Designing a minibinder against a RusA-like endonuclease

The target is the Holliday junction resolvase RusA-like endonuclease from Lactococcus.

Target sequence: MKITLYPFKMPTTQQQKGVTKRNGKMIFYNRRGTSNPELKGLLKKHAPKAPIAKGVPIILNIVFTFKHQKKSLWGRYKPTRPDLDNLLKNLQDYMTKLGYYADDSQIVVLCASKFYGPKHSIEIEIEEVSNGSNRSHTG

Starting binder sequence: DDEAEAARRMAAYRRMSKALREIQKKFLEGDFDPKKDLRELERLLEEARKEEDPGRYFISQIKEFKANAEEVVRASQ

Backbone model:
């Protein structure tokens, strides 16, 4: 399956501030990007009826495109923050929770890239690997 | 102009990315044909060498996969 998302803001791992009490004192701490309702909503809209079954190997390809005003940068790699691994962790967590696949350990090939372009986008491509012993449905 | 160049660069990237993933999928599915698919990887490598950013950066990915595939093929002989 292949989908393209057009968020208003690119998902980041920007730490969110939290507050808790410990021994009667207010403790301020940083929460790592645990909530992104726009991304969750966009992914929920495209979620398949059933996850790719547990144990089925997956090829996952993701292209992050960040909006930039400078047109000469369009179609070029973005070698700046946010970090690609942080973007992927956030995206994969939502995809697992929303039922694209049963477990992110199923991903045997992961391709990811980060570019500049005229608007923010996230292109996601998922392919099942057929090995003859597993039943899978393409959807 | 800049927009046309950006579109060409991204089209080349997407074409090469998809071509590499299709060969990887064949390898994982047991459909890899060493004679045909190693030759295709060489052709894809030559295309990547003619590109600039982003397509040019596929060179390392193609080389890495090709080397791994060759090792597996040798081990099965």
């Amino acid at each position: 399956m292949k989908i393209t998302l057009y968020p208003f803001k690119m998902p980041t791992t920007q730490q969110q501030k939290g507050v808790t009490k410990r021994n009667g004192k207010m403790i301020f701490y940083n929460r790592r990007g645990t909530s992104n309702p726009e991304l969750k909503g966009l992914l929920k809209k495209h979620a398949p009826k059933a996850p790719i079954a547990k144990g089925v190997p997956i090829i996952l390809n993701i292209v992050f495109t960040f909006k930039h005003q400078k047109k000469s940068l369009w179609g070029r790699y973005k070698p700046t923050r946010p970090d690609l691994d942080n973007l992927l962790k956030n995206l994969q967590d939502y995809m697992t929770k929303l039922g694209y696949y049963a477990d992110d350990s199923q991903i045997v090939v992961l391709c990811a890239s980060k570019f500049y372009g005229p608007k923010h986008s996230i292109e996601i491509e998922i392919e099942e690997v057929s090995n003859g012993s597993n039943r899978s449905h393409t959807g | 102009d800049d927009e046309a160049e950006a579109a060409r660069r991204m089209a080349a990237y997407r074409r090469m990315s998809k071509a590499l993933r299709e060969i990887q999928k064949k390898f994982l599915e047991g459909d890899f044909d060493p004679k045909k698919d190693l030759r295709e990887l060489e052709r894809l490598l030559e295309e990547a060498r003619k590109e600039e950013d982003p397509g040019r950066y596929f060179i390392s990915q193609i080389k890495e996969f090709k080397a791994n595939a060759e090792e597996v093929v040798r081990a099965s002989q």

Every structure described here, and every gain, loss or lack of effect, is estimated by computation rather than measured.

The first step is D53Y, in a binder loop where Asp53 rests against the target's Arg76 and makes backbone-mediated hydrogen bonds with it and Tyr77. Predicted binding is essentially unchanged, so the starting design stays. The new tyrosine lies against Tyr77, but the hydrogen bonds disappear, as does a salt bridge from binder Glu52 to Arg76. Aromatic packing may roughly repay the lost polar contacts.

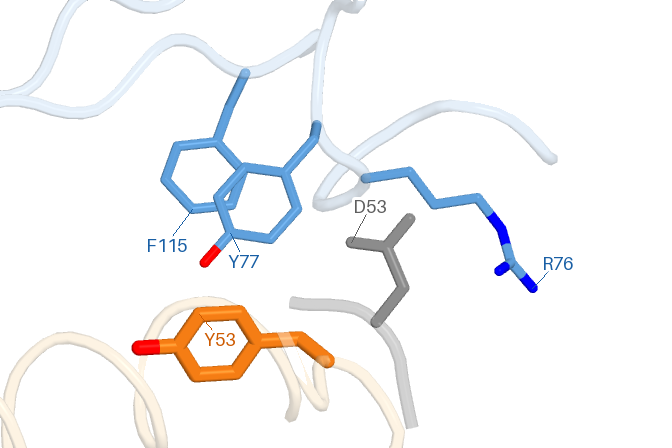
D53Y beside target Arg76, Tyr77 and Phe115, with the old side chain gray, the new one orange and target residues blue. Each close-up shows one of several predicted models, with close polar atoms joined by dashes; the text counts only contacts that most of the models share.

Step 2 combines K18R and E29Q in the binder's first helix. Lys18 forms a salt bridge with target Glu125, and Glu29 hydrogen-bonds to the backbone of target Ser130. The pair is predicted to be tolerated, without benefit, and is not kept. Arg18 preserves the bridge but sits near the target's like-charged Lys2, Gln29 trades its hydrogen bond for contact with target Val129, and binder Lys25 gains a bridge to target Glu127. These shifts plausibly cancel.

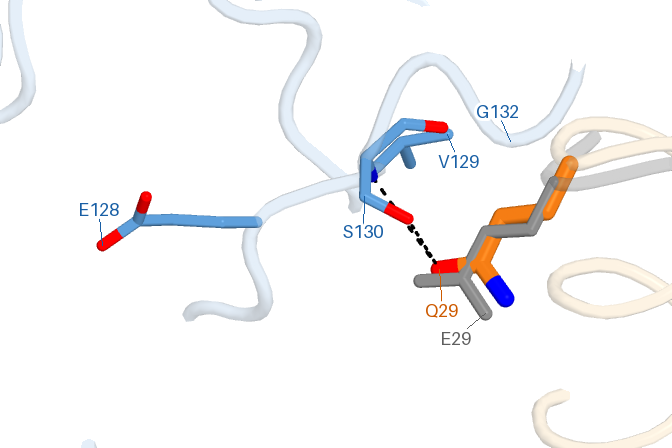
E29Q near target Glu128, Val129 and Ser130.

Step 3 makes E52W in the loop and Y57L in the third helix. Glu52 pairs with target Arg76, while Tyr57 leans on target Tyr77. Predicted binding is weaker, and both changes are dropped. The model cannot place this variant reliably, so its contacts are unknown. Replacing an acid with a bulky ring beside Arg76 may contribute.

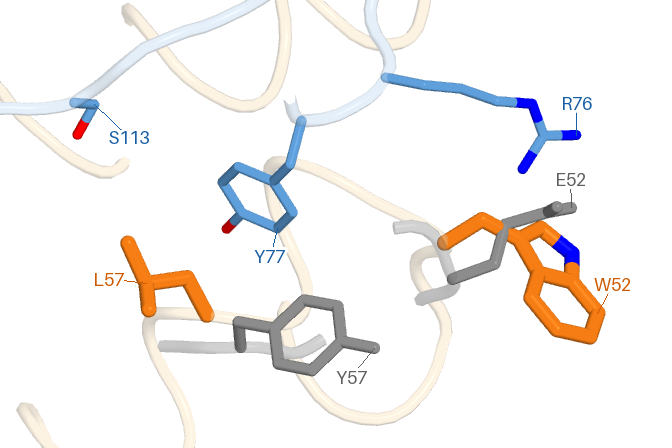
Y57L and E52W with target Arg76, Tyr77 and Ser113.

Step 4 pairs Y13V with P54Y. Tyr13, on the first helix, hydrogen-bonds to target Ser113 and touches Phe115, and the loop's Pro54 sits against target Tyr77 and Phe115. This variant is less likely to bind, by the model, and is set aside. No dependable bound arrangement emerges. Valine lacks tyrosine's reach and hydroxyl, and losing proline may loosen the loop, so either change could be responsible.

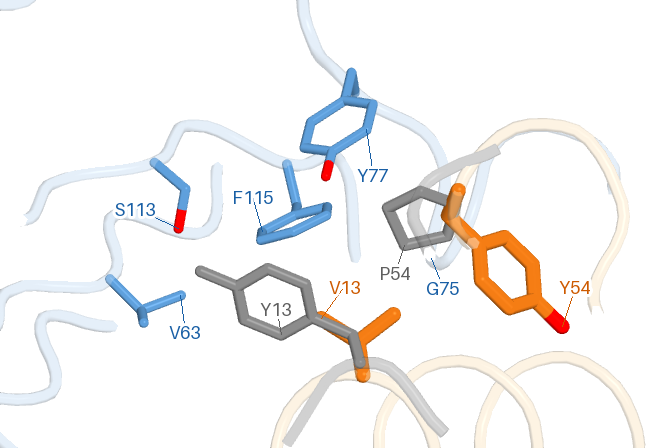
P54Y and Y13V near target Tyr77, Ser113 and Phe115.

Step 5 brings D2L, R14L, L28E and E52D. On the first helix, Asp2 touches target Lys71, Arg14 bridges to target Glu123, and Leu28 nestles against target Ile59 and Val129. The loop's Glu52 pairs with target Arg76. Predicted binding is greatly reduced, and nothing is kept. The complex is too uncertain to inspect, but a lost salt bridge and a charge facing hydrophobic side chains are both reasonable suspects.

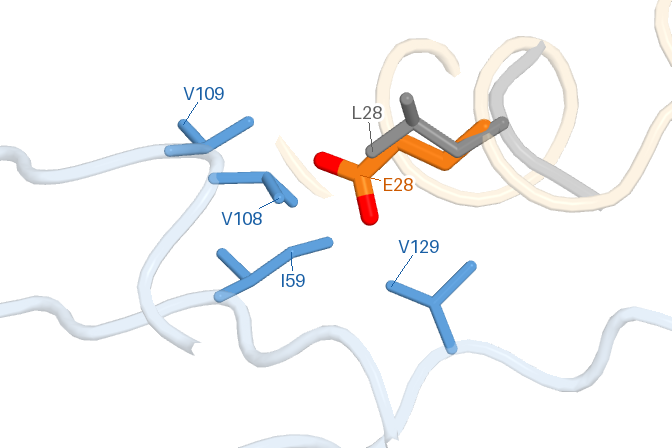
L28E laid onto the earlier design's pose, with target Ile59, Val108, Val109 and Val129.

Step 6 is K25R alone. Lys25, on the first helix, lies along target Ile59 and Glu127. The change is expected to hurt, so lysine stays. There is no trustworthy placement for the arginine. Since the charge is conserved, its broader tip may simply fit this spot less well.

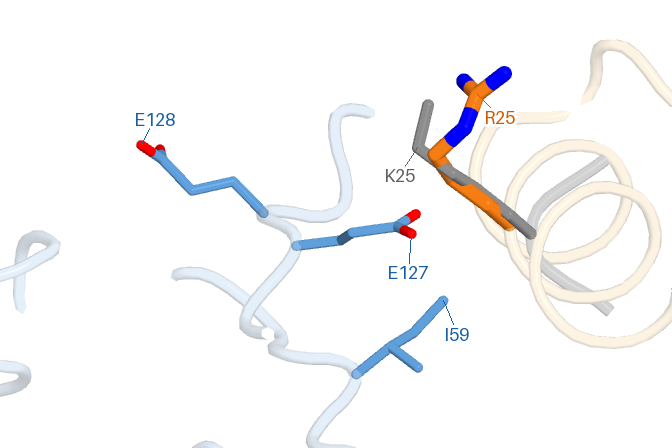
K25R beside target Ile59, Glu127 and Glu128.

Step 7, A6I, alters a first-helix alanine whose methyl group meets target Trp74. It is predicted to be damaging and is discarded. The model settles on no clear complex, but a larger, branched side chain could hold the helix away from the tryptophan.

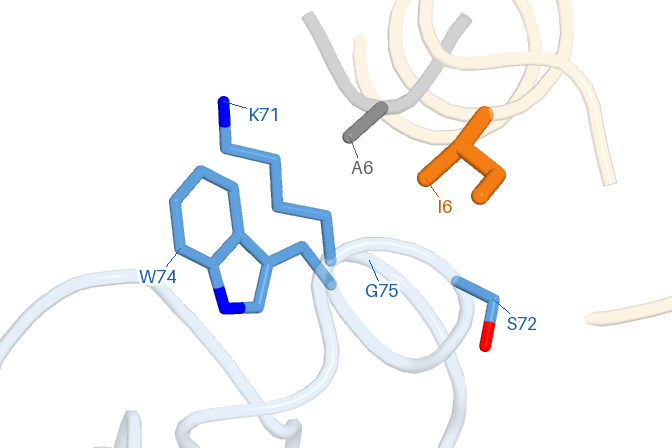
A6I near target Lys71, Ser72, Trp74 and Gly75.

In step 8, R14Y replaces the binder arginine that bridges to target Glu123. Predicted binding is reduced, and arginine remains. Although the new contacts are unresolved, tyrosine cannot supply a positive charge, which suggests that the ion pair matters.

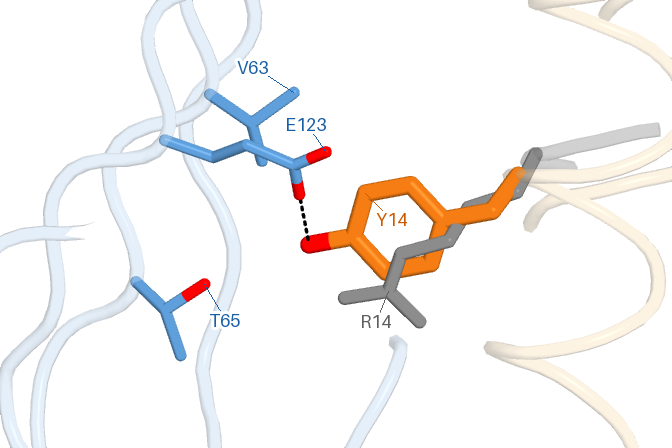
R14Y with target Val63, Thr65 and Glu123.

Step 9 introduces R21T and K25N, a helical turn apart. Arg21 hydrogen-bonds to target Asn61 and bridges to Glu125, while Lys25 contacts target Ile59 and Glu127. Predicted binding is far weaker, and the pair is rejected. The variant has no well-defined position on the target. Both replacements are short and neutral, and probably cannot reach across the target's strands as the originals do.

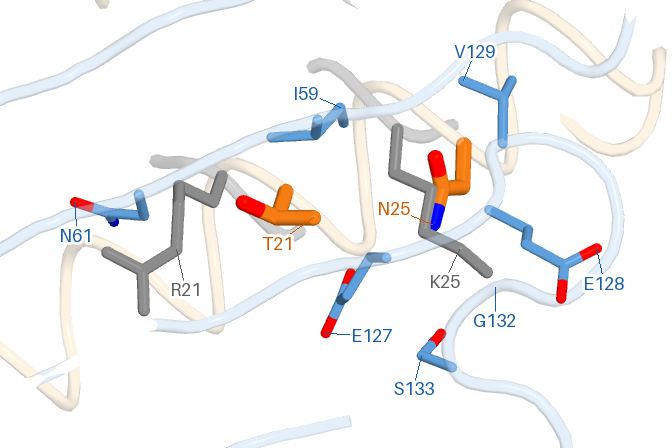
K25N and R21T near target Ile59, Asn61 and Glu127.

Step 10 combines A6V, L28H, P54K and Y57R. The original residues all provide packing: Ala6 against target Trp74, Leu28 against target Ile59 and Val129, Pro54 against target Tyr77 and Phe115, and Tyr57 against Tyr77. By the model, the result is much less likely to bind, leaving the starting sequence as the best design so far. No reliable structure separates the causes. Candidates include crowding at position 6, polarity at 28 and new positive charges near target Arg76.

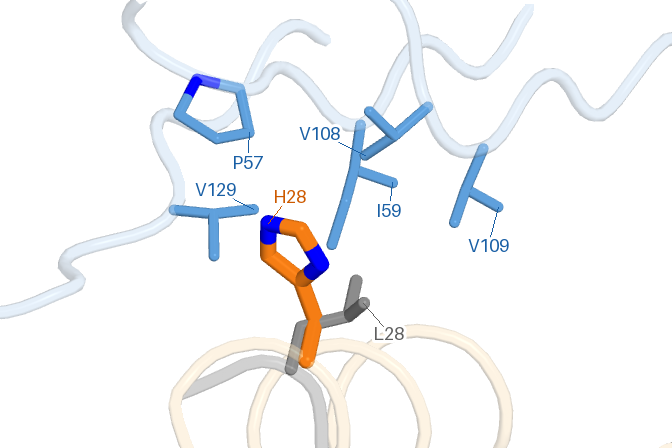
L28H laid onto the earlier design's pose, with target Pro57, Ile59, Val109 and Val129.

Step 11 makes R9S and E29D in the first helix. Arg9 hydrogen-bonds to the backbone of target Trp74 and lies against target Arg76 despite their shared charge. Glu29 reaches the backbone of target Ser130. Together the changes are expected to hurt, and neither is retained. The bound geometry is uncertain, but the shorter side chains may fail to reach their backbone partners.

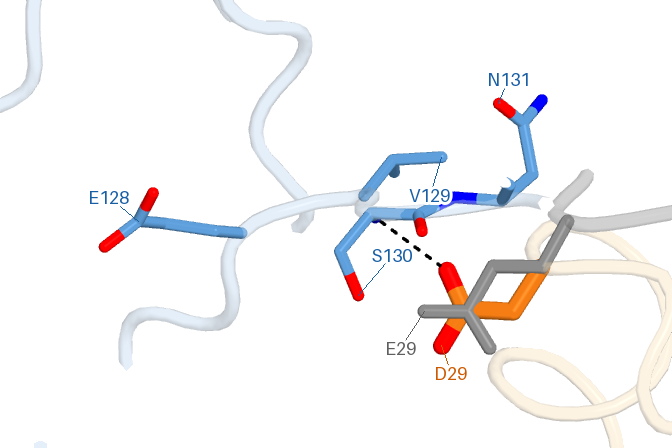
E29D beside target Val129, Ser130 and Asn131.

Step 12 pairs A6G with E22Q, also in the first helix. Ala6 touches target Trp74, whereas Glu22 has no consistent partner on the target. Predicted binding is improved, and this becomes the best design so far. Gly6 only grazes target Trp74 and Gly75, Gln22 hydrogen-bonds to target Glu127, and binder Asp2 gains contact with target Ser72. Glycine may let the helix settle closer, or removing an acid near Glu127 may ease repulsion. Neither change is tested alone.

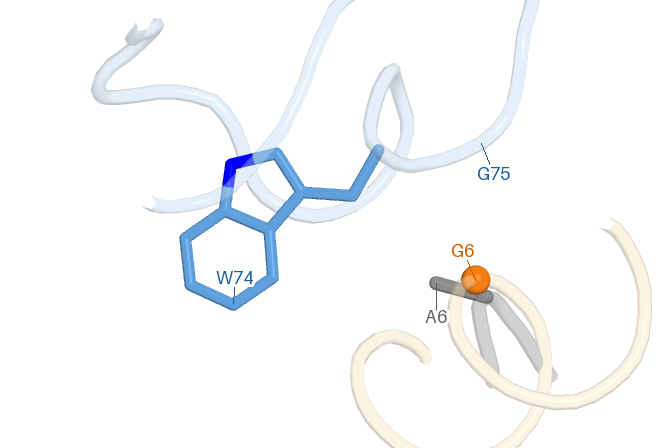
A6G with target Trp74 and Gly75.

Step 13 adds K18N and L28A to that design. Lys18 bridges to target Glu125 in the starting complex and still does here, and Leu28 covers target Ile59 and Val129. The combination is predicted to be severely damaging and is dropped. No convincing complex is obtained. Both a charge pair and hydrophobic coverage are presumably lost, in unknown proportions.

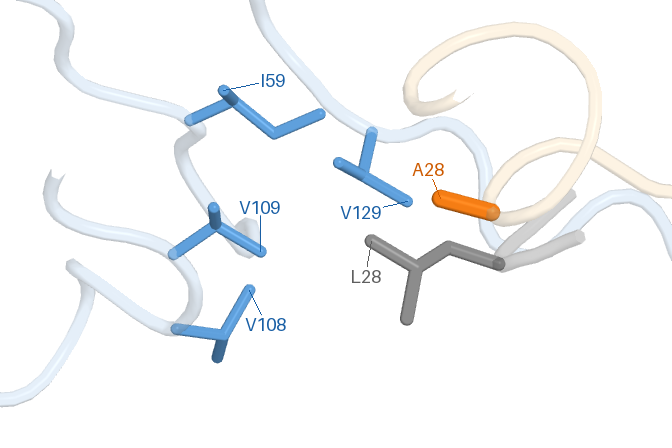
L28A near target Ile59, Val108, Val109 and Val129.

Step 14 makes D2E, E52D, R56E and Y57Q. In the best design so far, Asp2 touches target Lys71 and Ser72, and Tyr57 touches target Tyr77. Neither Glu52 nor the third helix's Arg56 holds a lasting target contact at this stage. Predicted binding is stronger, and all four changes carry forward. Glu2 keeps the same neighbors, and Asp52 forms a salt bridge with target Arg76. Glu56 and Gln57 make no persistent contact, and binder Pro54 loses target Phe115. The bridge and a more negative binder surface may suit this basic part of the target, though no single change can be credited.

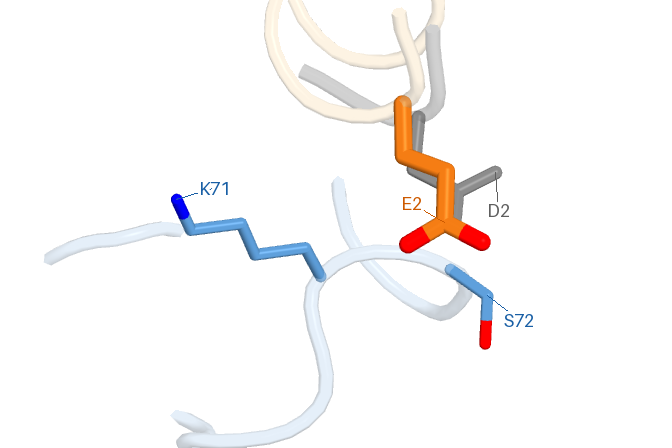
D2E beside target Lys71 and Ser72.

Step 15 combines E29N and A48I. Glu29 now rests on target Ser130 and hydrogen-bonds to both its backbone and side chain, while Ala48, in the second helix, has no regular target contact. The pair is predicted to be advantageous and is adopted. Asn29 retains only the backbone bond, Ile48 still does not engage the target, and binder Lys25 gains a bridge to target Glu127. These contacts do not clearly explain the gain. Isoleucine might improve packing within the binder.

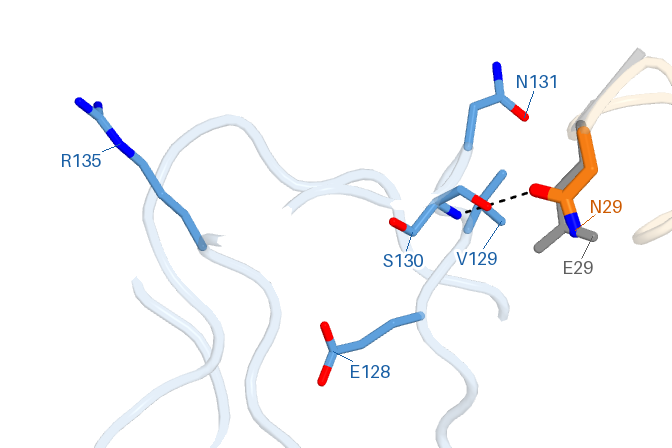
E29N near target Val129, Ser130 and Arg135.

Step 16 brings E2D, K36A, D53L and E64D. Glu2 contacts target Lys71 and Ser72, here with a hydrogen bond to the serine's backbone, and Asp53 bonds to the backbone of target Tyr77. Lys36 and Glu64, in the binder's second and third helices, lack stable target partners. Predicted binding is much weaker, and the set is discarded. The new contacts cannot be established. Leucine cannot hydrogen-bond through its side chain, but the earlier tolerance of D53Y cautions against blaming that lost bond alone.

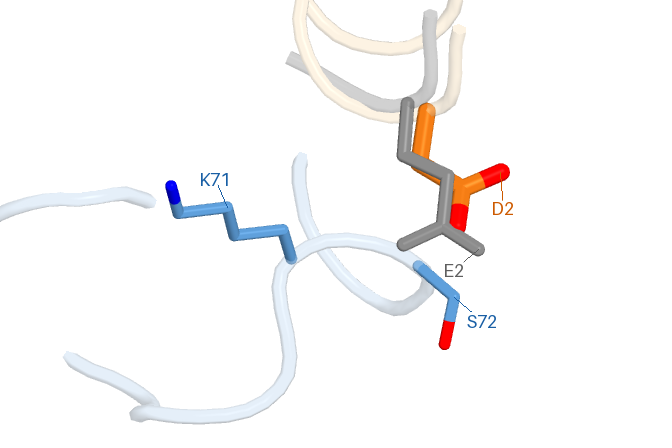
E2D with target Lys71 and Ser72.

Step 17 is N29E, returning to the starting residue where Asn29 bonds to the backbone of target Ser130. The change is expected to help and is kept. Glu29 again lies against Ser130 and bonds to its side chain as well as its backbone. Binder Lys18 regains its bridge to target Glu125, while Lys25 loses its bridge to target Glu127. Glutamate's reach and charge together probably suit this site. The design now differs from that of step 14 only by A48I, which points to isoleucine as the helpful change in step 15.

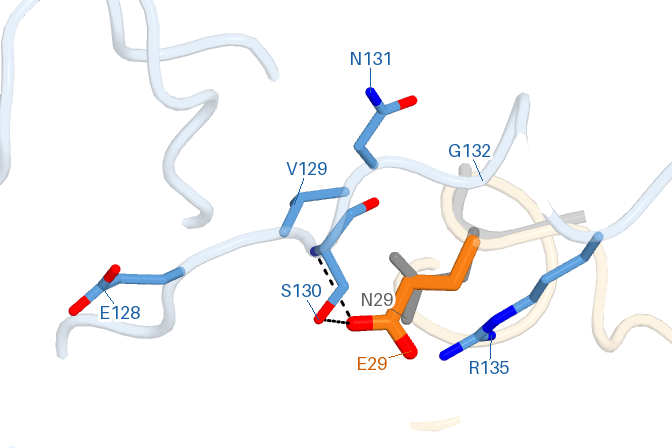
N29E near target Val129, Ser130, Asn131 and Arg135.

The best design overall carries D2E, A6G, E22Q, A48I, E52D, R56E and Y57Q. Its predicted binding is far stronger than that of the start, and its interface is modelled with confidence.

Final binder sequence: DEEAEGARRMAAYRRMSKALRQIQKKFLEGDFDPKKDLRELERLLEEIRKEDDPGEQFISQIKEFKANAEEVVRASQ

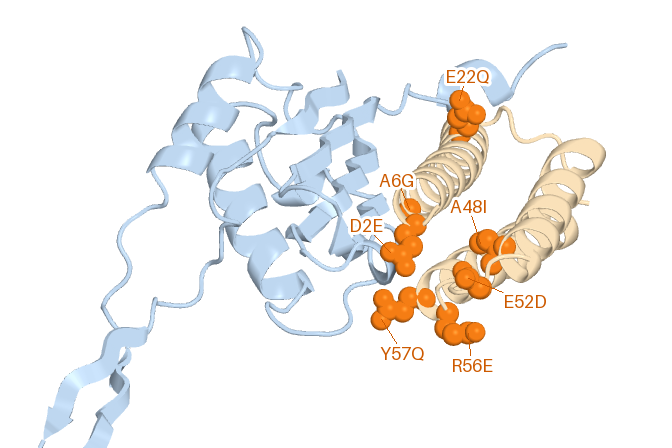
The whole final complex, with the target pale blue, the binder pale orange and side chains that differ from the start as orange spheres.

The predictions favor a long helix that presents positive side chains to the target's acidic strand: binder Arg14 to Glu123, and Lys18 and Arg21 to Glu125, with Arg21 also bonding to target Asn61. Packing flanks these charges. Binder Met10 and Tyr13 cover target Phe115, with the tyrosine bonding to Ser113, while binder Lys25 and Leu28 cover target Ile59. Near one end of the helix, Arg9 holds the backbone of target Trp74, and position 6 is best kept small. At the other end, glutamate is preferred at position 29 to engage target Ser130. Acids suit the target's basic edges, where binder Glu3, Asp31 and Asp52 meet Lys71, Arg135 and Arg76, respectively. Isoleucine at binder position 48 is favored even without a direct contact.

The predictions argue most directly against isoleucine at binder position 6, tyrosine at 14 and arginine at 25. They also disfavor shortening Arg9, Tyr13, Lys18 or Arg21, and every replacement of Leu28 accompanies a large predicted loss, although those warnings come only from combined changes.